# Antibody Fv designs against a Magnetospirillum CULT domain-containing protein

Target, the CULT domain-containing protein: MPLDAGGQNSTQMVLAPGASIFRCRQCGQTISRHDWLLPMGGDHEHVVFNPAGMIFCVWCFSLAQGLRLIGAPSGEFSWFKGYDWTIALCGQCGSHLGWHYEGGSQPRTFFGLIKDRLAEGPAD

Starting Fv, numbered sequentially along each chain: VH: QVQLQQPGAELVKPGASVKLSCKASGYEEESDSHHWVKQRPGHGLEWIGEIDMEELEPNYNEKIQKKATLTADKSSSTAFMQLSSLTSEDSAVYYCARDNYETFSTVWGAGTTVTVSS VL: DILLTQSPAILSVSPGERVSFSCRASQSVGAFLHWYQQRTNGSPRLLIKYATMLESGIPSRFSGSGSGTDFTLSINSVESEDIANYYCQQEYGDSLTFGSGTKLEIK

The two are predicted to dock like this:
């Protein structure tokens, strides 16, 4: 009876910063990375409301990929002072994942993504 | 593939102006920005400014004395930088660089060496 | 404005050694930090974008790490063609700034 012979421990490696990624929850498209989180105003997380009263838990990122940006930037009802937003859809499945923000200062641009529409997991 | 073409050298007299060109070849999206960067001999890199090829709006480095005026011609895919009131401190290599916002990549020209000599 | 401090000014290593370049920002720049190589008489060449993303066509021996204020560029096994100056550059501020550079020399 092997005590550990058949169960060679697969020690789970602690992945380096940047090994954790965010994917579209609907389709798995690679969207962003943990090491791209951006503390806007000291925190990457912002709980916000749109004019219809919908609540979003928005995480800010310096960079995101695999998105499709829709239309022209608008300043209307922007949650981030000085920024205009563009709707960001998943480029693969069209799920609304958040917004691209531009026209601002420090930084000039960033992404605000809806946390519960992303799935965090290990890098492939 | 995008390549940036810059003239190799310009010799100018003190007090004159020079207009430097940066022509992109290969087609890119209209959302690109062109940057200009100065490098004096033995010195590091100094950002002068950028111009958005879609809006044609320049943005300048506010921490340095304005010598540059940035313009562009979208139809020829050419960005321009005019340097005015030149002095010996303006003798440098001037690079253009182009961001591609879809690939998050930056391509650089070979630079134009400007020599201000009396 | 945002100051980028690179140290040391000169690194001298043997071929095949691992080398690391340091860049420290005077304030947080998130991941808005890029690394460039400039060979003698050459133009700057993008190596690493957004702190950790390897640019297409750059050898995998190059890597980047860090966020916020402290950033590192690494070359896993230095080759003679890596002789160059290396600059960090931030894109967070209203004006882009470059570090003063670190020169890599091969013994």
């Amino acid at each position: 009876m092997p005590l550990d012979a058949g169960g060679q421990n697969s020690t789970q490696m602690v992945l380096a910063p940047g090994a954790s990624i965010f994917r579209c929850r609907q389709c798995g498209q690679t969207i962003s990375r943990h090491d791209w989180l951006l503390p806007m105003g000291g925190d990457h997380e912002h709980v916000v409301f749109n004019p219809a009263g919908m609540i979003f838990c928005v995480w800010c990122f310096s960079l995101a990929q695999g998105l499709r940006l829709i239309g022209a930037p608008s300043g209307e009802f922007s949650w981030f002072k000085g920024y205009d937003w563009t709707i960001a859809l998943c480029g693969q499945c069209g799920s609304h994942l958040g917004w691209h923000y531009e026209g601002g200062s420090q930084p000039r641009t960033f992404f605000g993504l809806i946390k519960d529409r992303l799935a965090e997991g290990p890098a492939d | 593939q995008v390549q940036l073409q810059q003239p190799g050298a310009e010799l100018v007299k003190p007090g004159a102006s020079v207009k430097l060109s940066c022509k992109a070849s290969g087609y890119e999206e209209e959302s690109d920005s062109h940057h200009w960067v100065k490098q004096r001999p033995g010195h590091g890199l100094e950002w002068i400014g950028e111009i958005d090829m879609e809006e044609l709006e320049p943005n300048y480095n506010e921490k340095i004395q304005k010598k540059a005026t940035l313009t562009a011609d979208k139809s020829s895919s050419t960005a321009f930088m005019q340097l005015s009131s030149l002095t010996s401190e303006d003798s440098a290599v001037y690079y253009c660089a182009r961001d591609n916002y879809e690939t998050f990549s930056t391509v650089w020209g070979a630079g134009t060496t400007v020599t201000v000599s009396s | 404005d945002i100051l980028l401090t690179q140290s040391p000014a000169i690194l001298s290593v043997s071929p095949g050694e691992r080398v690391s370049f340091s860049c420290r920002a005077s304030q947080s720049v998130g991941a808005f930090l890029h690394w460039y190589q400039q060979r003698t008489n050459g133009s700057p060449r993008l190596l690493i974008k957004y702190a950790t993303m390897l640019e297409s066509g750059i050898p995998s021996r190059f890597s980047g790490s860090g966020s916020g204020t402290d950033f590192t560029l690494s070359i896993n096994s230095v080759e003679s063609e890596d002789i160059a100056n290396y600059y960090c550059q931030q894109e967070y501020g209203d004006s882009l700034t470059f570090g003063s550079g670190t020169k890599l020399e091969i013994k």

All structures and mutation effects here are computed predictions, not measurements.

## Design 1

Think of VH Glu55→Lys as neutral for predicted binding. Neither side chain at this CDR-H2 position holds a steady target contact, so the reversed charge has no partner. The pose shifts, adding VH Phe104 packing on target Phe111 but loosening VL contacts with target Trp36 and Ser62. The starting Fv remains the parent sequence.

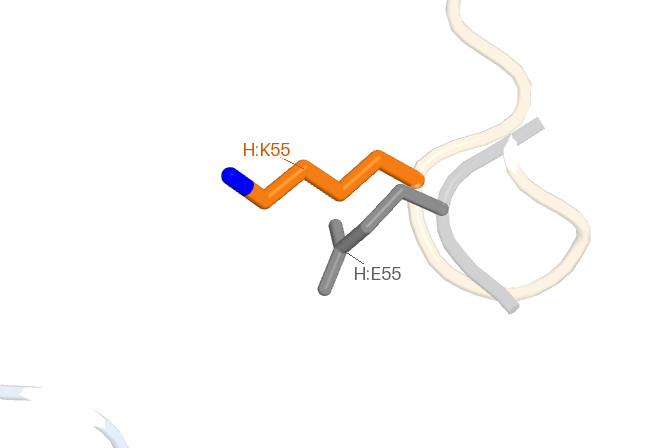
VH Glu55→Lys, old side chain gray and new orange; target residues, blue in these close-ups, are too distant to appear here. Here and below, any dashes link polar atoms that lie close in one sampled model; the description keeps to bonds found in a majority of the models.

## Design 2

With the parent sequence as the baseline, VL Gly30→Asn, Met53→Ile, Gly93→Arg and Leu96→Ser sharply lower predicted affinity. No reliable pose emerges, so the cause is uncertain. VL Met53 originally rests on target Trp36, while VL Gly93 and Leu96 graze target Arg108, which an incoming arginine might repel. The set is dropped.

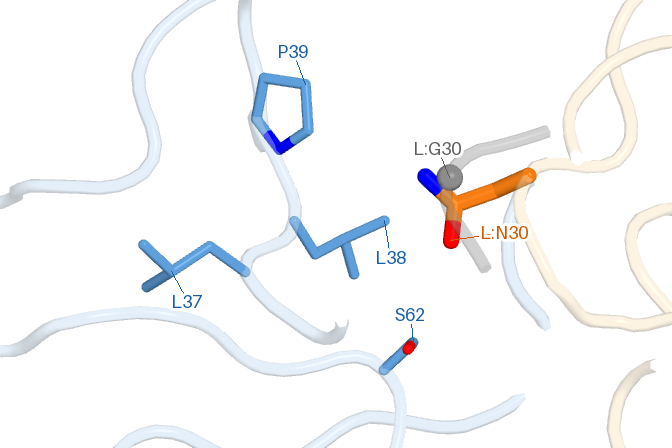
VL Gly30→Asn with target Leu37, Leu38, Pro39 and Ser62.

## Design 3

The variant with VL Phe32→Glu, Tyr50→His and Gly93→Leu shows greatly reduced predicted binding and is discarded. In the parent sequence, VL Phe32 lies against target Leu38, Ser62 and Pro107, and VL Tyr50 against target Leu63. Glutamate and histidine may suit these largely nonpolar surfaces poorly, but the pose is too uncertain to tell.

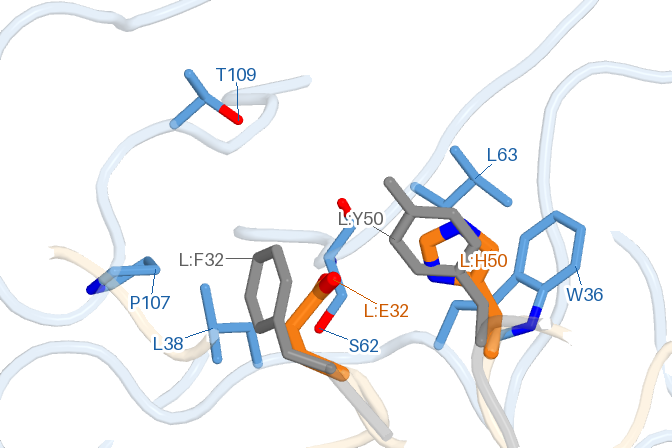
VL Phe32→Glu and Tyr50→His laid onto the earlier pose, with target Trp36, Leu38, Ser62, Leu63 and Pro107.

## Design 4

Variant VL Phe32→Trp gives parity in predicted affinity. The larger CDR-L1 ring covers the same target Leu38, Ser62 and Pro107, suggesting room for another aromatic. As the pose moves, VH picks up contacts with target Leu69 and His100, while VL loses some with target Trp36 and Ser62. Phenylalanine stays.

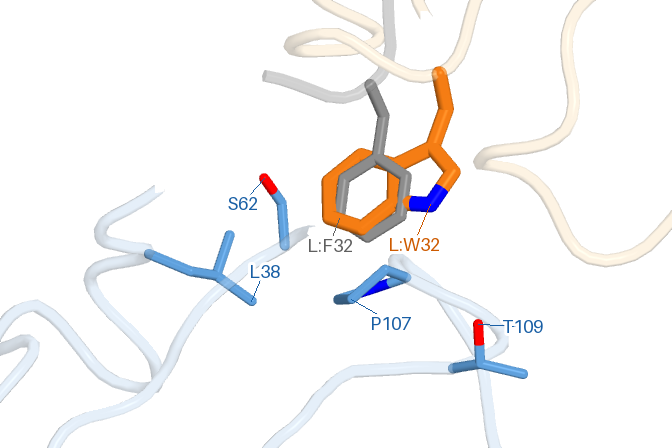
VL Phe32→Trp with target Leu38, Ser62, Pro107 and Thr109.

## Design 5

Judged against the parent sequence, VL Gly30→Ala confers improved predicted binding. The contacts do not explain why: both residues only brush target Leu38 and Ser62, and the shifted pose loses VL Ala31's backbone hydrogen bond to target Ser62. Alanine may make CDR-L1 less flexible. This design becomes the parent sequence.

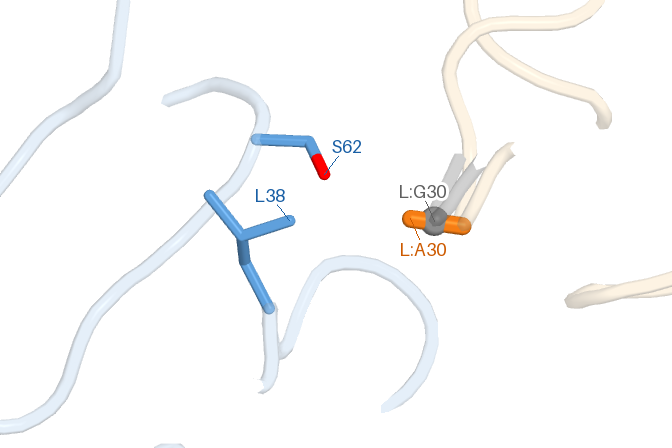
VL Gly30→Ala with target Leu38 and Ser62.

## Design 6

The sequence containing VL Ala31→Pro, Tyr50→Asn, Tyr92→Phe and Leu96→Phe is predicted to bind far more loosely. Its pose is unreliable, leaving several suspects. Phenylalanine lacks the hydroxyl with which VL Tyr92 presumably bonds to the target Gln106 backbone, asparagine offers target Leu63 less surface, and proline constrains CDR-L1. None is kept.

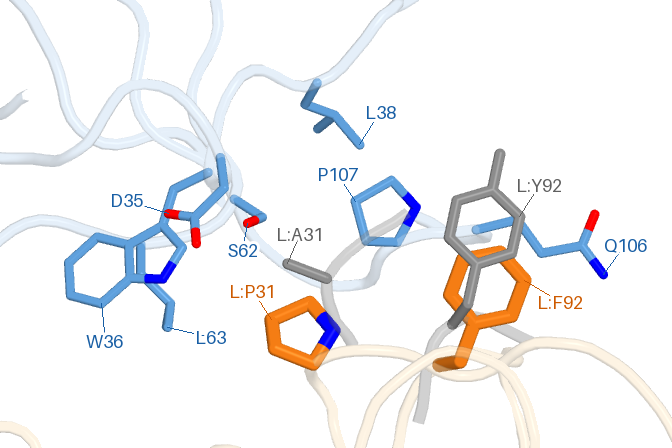
VL Tyr92→Phe and Ala31→Pro with target Trp36, Ser62, Gln106 and Pro107.

## Design 7

Think of VH Phe104→Asn with VL Ala31→Phe as a large downgrade to predicted binding. In a shifted pose, VH Asn104 keeps target Leu63 and bonds to the target Ala64 backbone, but gives up target Phe111. VL Phe31 merely skims target Asp35 and Ser62. Lost hydrophobic packing from CDR-H3 is a plausible cause, though neither mutation is isolated. Both are dropped.

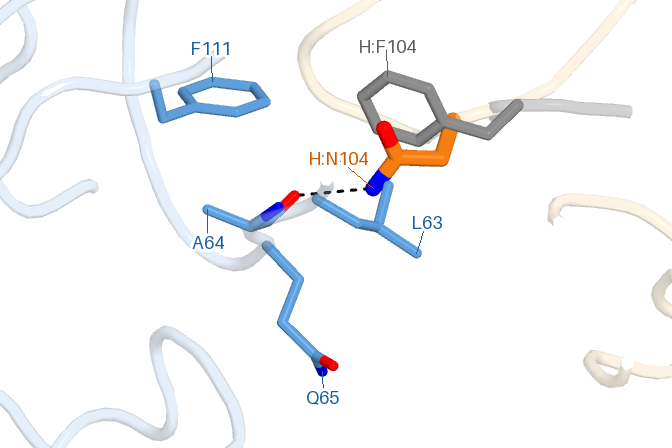
VH Phe104→Asn with target Leu63, Ala64, Gln65 and Phe111.

## Design 8

Against the parent sequence, VH Ser33→Tyr and Glu55→Lys with VL Ala30→Tyr and Met53→Val greatly raise predicted affinity. VL Tyr30 turns a glancing contact into packing on target Leu38 and Pro39. VL Val53 keeps target Trp36 and adds Met13, while VH Tyr33 just reaches target Gly103.

The pose shifts, and CDR-L3 gains backbone hydrogen bonds to target Arg108. VH Lys55, neutral alone in design 1, now forms a salt bridge with target Asp84, so its value may depend on the pose. All four carry forward, with the credit shared.

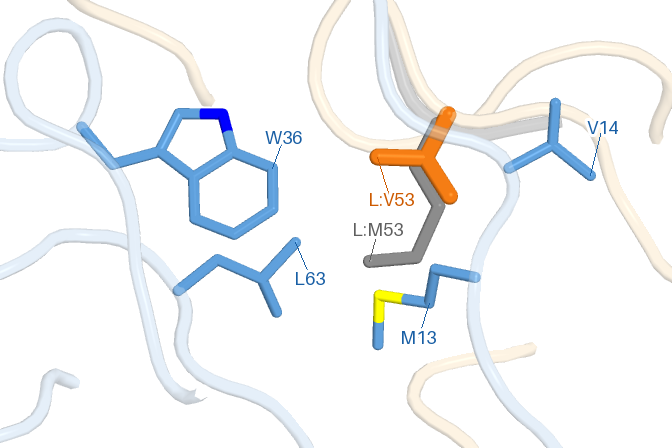
VL Met53→Val, the old binder laid onto the new pose, with target Met13, Val14, Trp36 and Leu63.

## Design 9

The VH Tyr33→Lys variant shows essentially unchanged predicted binding. A faint CDR-H1 contact with target Gly103 gives way to a positive charge near target Arg108. The flexible lysine may keep that repulsion mild. Tyrosine stays.

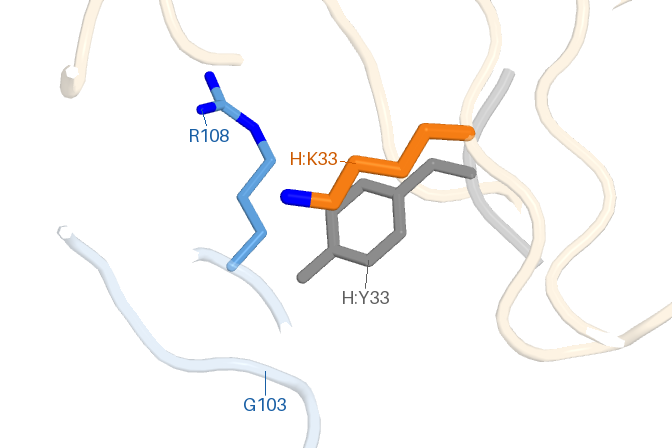
VH Tyr33→Lys with target Gly103 and Arg108.

## Design 10

Variant VL Ala31→Asn plus Thr52→Asp gives a gain in predicted affinity. Both positions go from marginal contacts to polar pairings: VL Asn31 hydrogen-bonds to target Ser62, and VL Asp52 in CDR-L2 forms a salt bridge with target Arg33. Together these probably outweigh the aspartate's closeness to target Asp35. Both enter the parent sequence.

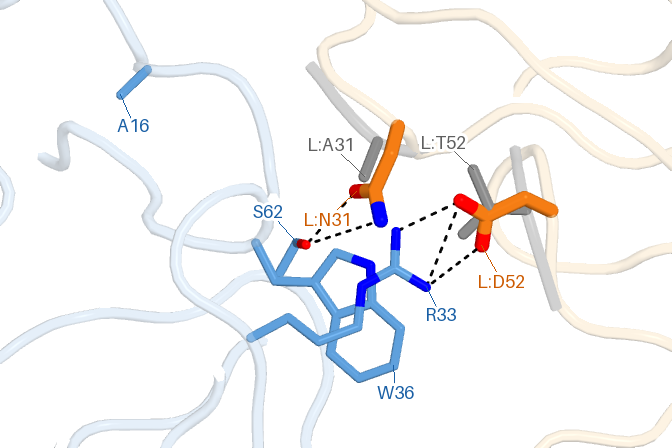
VL Thr52→Asp and Ala31→Asn with target Ala16, Arg33, Trp36 and Ser62.

## Design 11

Judged against the parent sequence, VH Asp52→Tyr, VH Tyr101→His and VL Glu91→Ile confer improved predicted binding. VH Asp52 has no stable partner, whereas tyrosine hydrogen-bonds to target Asp84 and Glu102 and lies against target Glu102 and Gly103. A neutral hydrogen-bond donor plausibly suits this acidic patch better than another acid.

VH His101 trades packing on target His100, Glu102 and Thr109 for Leu69, and VL Ile91 loses a backbone hydrogen bond to target Arg108. VH Tyr52 is the likeliest contributor, but is not tested alone. All three carry forward.

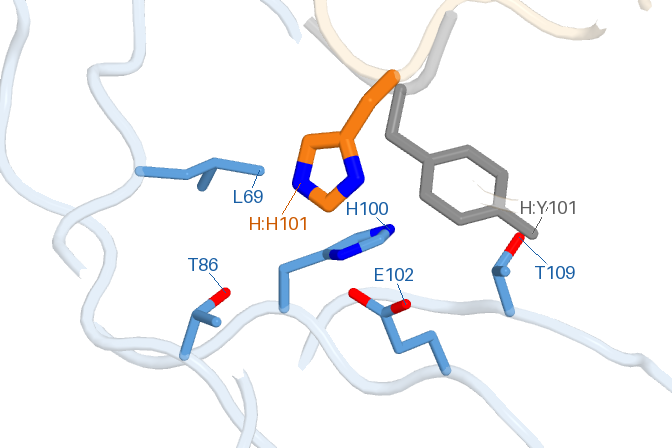
VH Tyr101→His with target Leu69, Thr86, His100, Glu102 and Thr109.

## Design 12

The sequence containing VH Glu54→Asp is predicted to bind about as tightly as before. The shorter CDR-H2 side chain still rests on target Pro73, and its charge now sits near target Asp84 without evident cost. Glutamate stays.

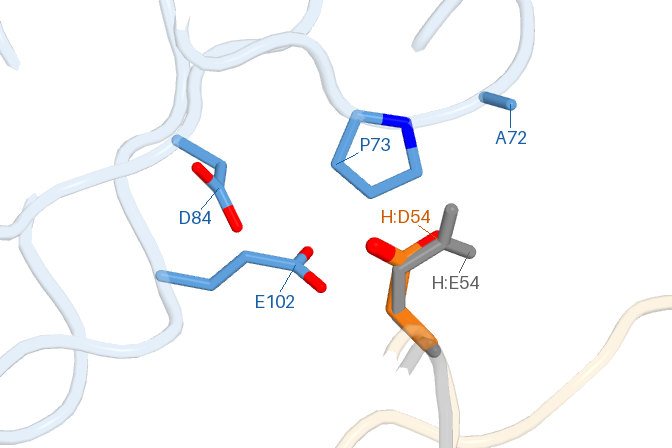
VH Glu54→Asp with target Ala72, Pro73, Asp84 and Glu102.

## Design 13

Think of VH Glu54→Ile as neutral for predicted binding. Isoleucine meets target Pro73 just as both acids do, suggesting that charge matters little at this contact. The parent sequence is unchanged.

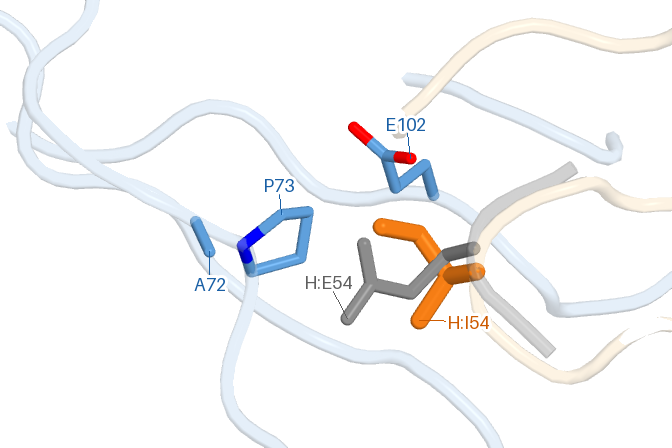
VH Glu54→Ile with target Ala72, Pro73 and Glu102.

## Design 14

Relative to the parent sequence, VH Phe104→Leu keeps predicted affinity at baseline. Leucine preserves packing on both target Leu63 and Phe111, unlike the asparagine of design 7. Hydrophobic bulk appears to suffice without a ring. Phenylalanine is retained.

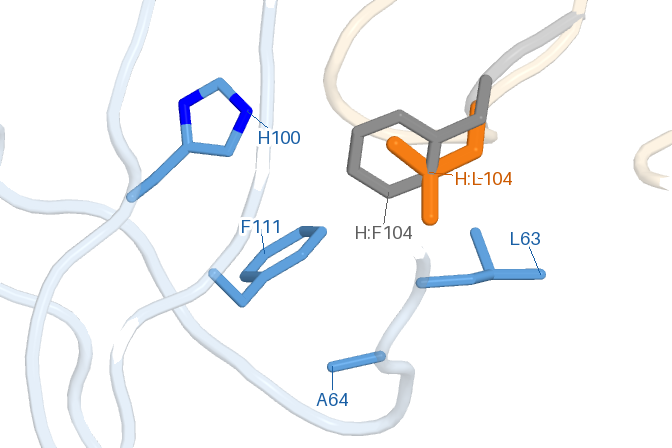
VH Phe104→Leu with target Leu63, Ala64, His100 and Phe111.

## Design 15

The VH Asp32→Leu variant shows no real change in predicted binding. It removes a negative charge near target Glu102 and adds packing on target His100 and Glu102. That looks favorable, and the contacts do not explain the flat result. Aspartate stays.

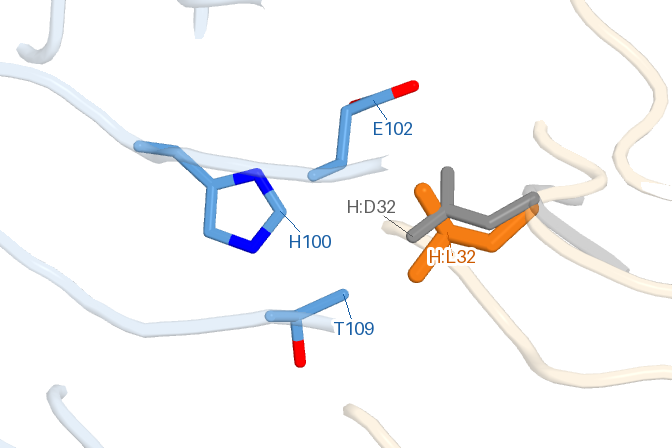
VH Asp32→Leu with target His100, Glu102 and Thr109.

## Design 16

Variant VH Ser31→Asp, Asp32→Tyr and Glu57→Lys with VL Ile91→Ser gives parity in predicted affinity. The charge near target Glu102 simply moves from VH position 32 to 31, and the other new side chains make little or no contact. Target Arg108 gains a salt bridge with VH Asp99 but loses backbone bonds to VL Gly93 and Asp94, perhaps an even trade. The set is not adopted.

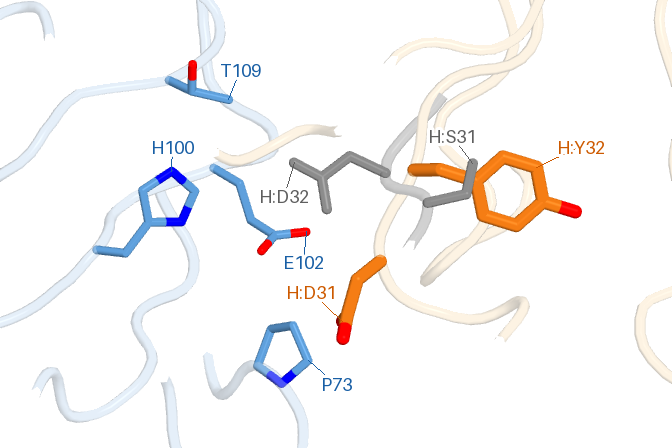
VH Asp32→Tyr and Ser31→Asp with target Pro73, His100, Glu102 and Thr109.

## Design 17

Judged against the parent sequence, VH His101→Tyr with VL Phe32→Tyr confers no change in predicted binding. VH Tyr101 leaves target Leu69 and returns to target His100, Glu102 and Thr109. VL Tyr32 keeps the phenylalanine's packing and adds a hydrogen bond to the target Thr109 backbone. Both positions seem to accept either ring, unless opposing effects cancel. Neither mutation is kept.

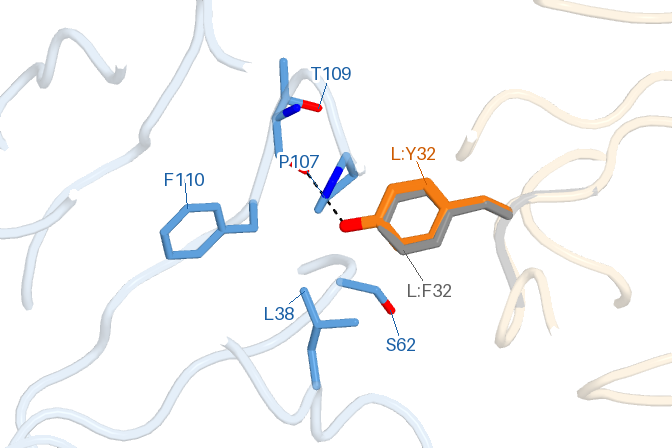
VL Phe32→Tyr with target Leu38, Ser62, Pro107, Thr109 and Phe110.

## The final sequence

Design 11 is the best overall, with a confidently modelled interface and far better predicted binding than the starting Fv. It carries VH Tyr33, Tyr52, Lys55 and His101, and VL Tyr30, Asn31, Asp52, Val53 and Ile91.

Final Fv: VH: QVQLQQPGAELVKPGASVKLSCKASGYEEESDYHHWVKQRPGHGLEWIGEIYMEKLEPNYNEKIQKKATLTADKSSSTAFMQLSSLTSEDSAVYYCARDNHETFSTVWGAGTTVTVSS VL: DILLTQSPAILSVSPGERVSFSCRASQSVYNFLHWYQQRTNGSPRLLIKYADVLESGIPSRFSGSGSGTDFTLSINSVESEDIANYYCQQIYGDSLTFGSGTKLEIK

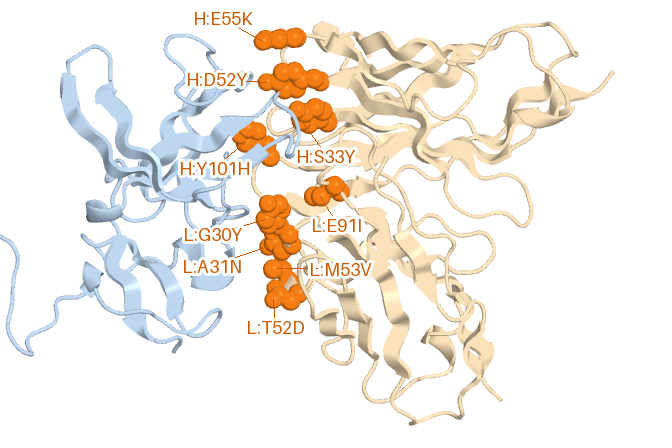
The final complex, target pale blue and binder pale orange, with side chains that differ from the start as orange spheres.

## What the target wants

The predictions favor hydrophobic cover on the target's nonpolar surfaces. That means aromatics at VL 30 and 32 over target Leu38, Pro39 and Pro107, a nonpolar VL 53 on target Trp36, and VL Tyr50 with VH Phe104 or Leu104 around target Leu63 and Phe111.

They also favor matched polar partners: VH Tyr52 and Lys55 at the acidic patch of target Asp84 and Glu102, VL Asn31 at target Ser62, and VL Asp52 at target Arg33. Target Arg108 is held by VH Glu50 and the CDR-L3 backbone, with VL Tyr92 on neighboring target Gln106 and Pro107. VH 32, 33 and 54 tolerate the substitutions tried, without predicted gain.

The predictions disfavor designs that swap the aromatics at VL 32, VL 50 or VH 104 for smaller polar or charged residues, or that put bulk at VL Gly93. These warnings all come from combined mutations, so each position's share remains uncertain.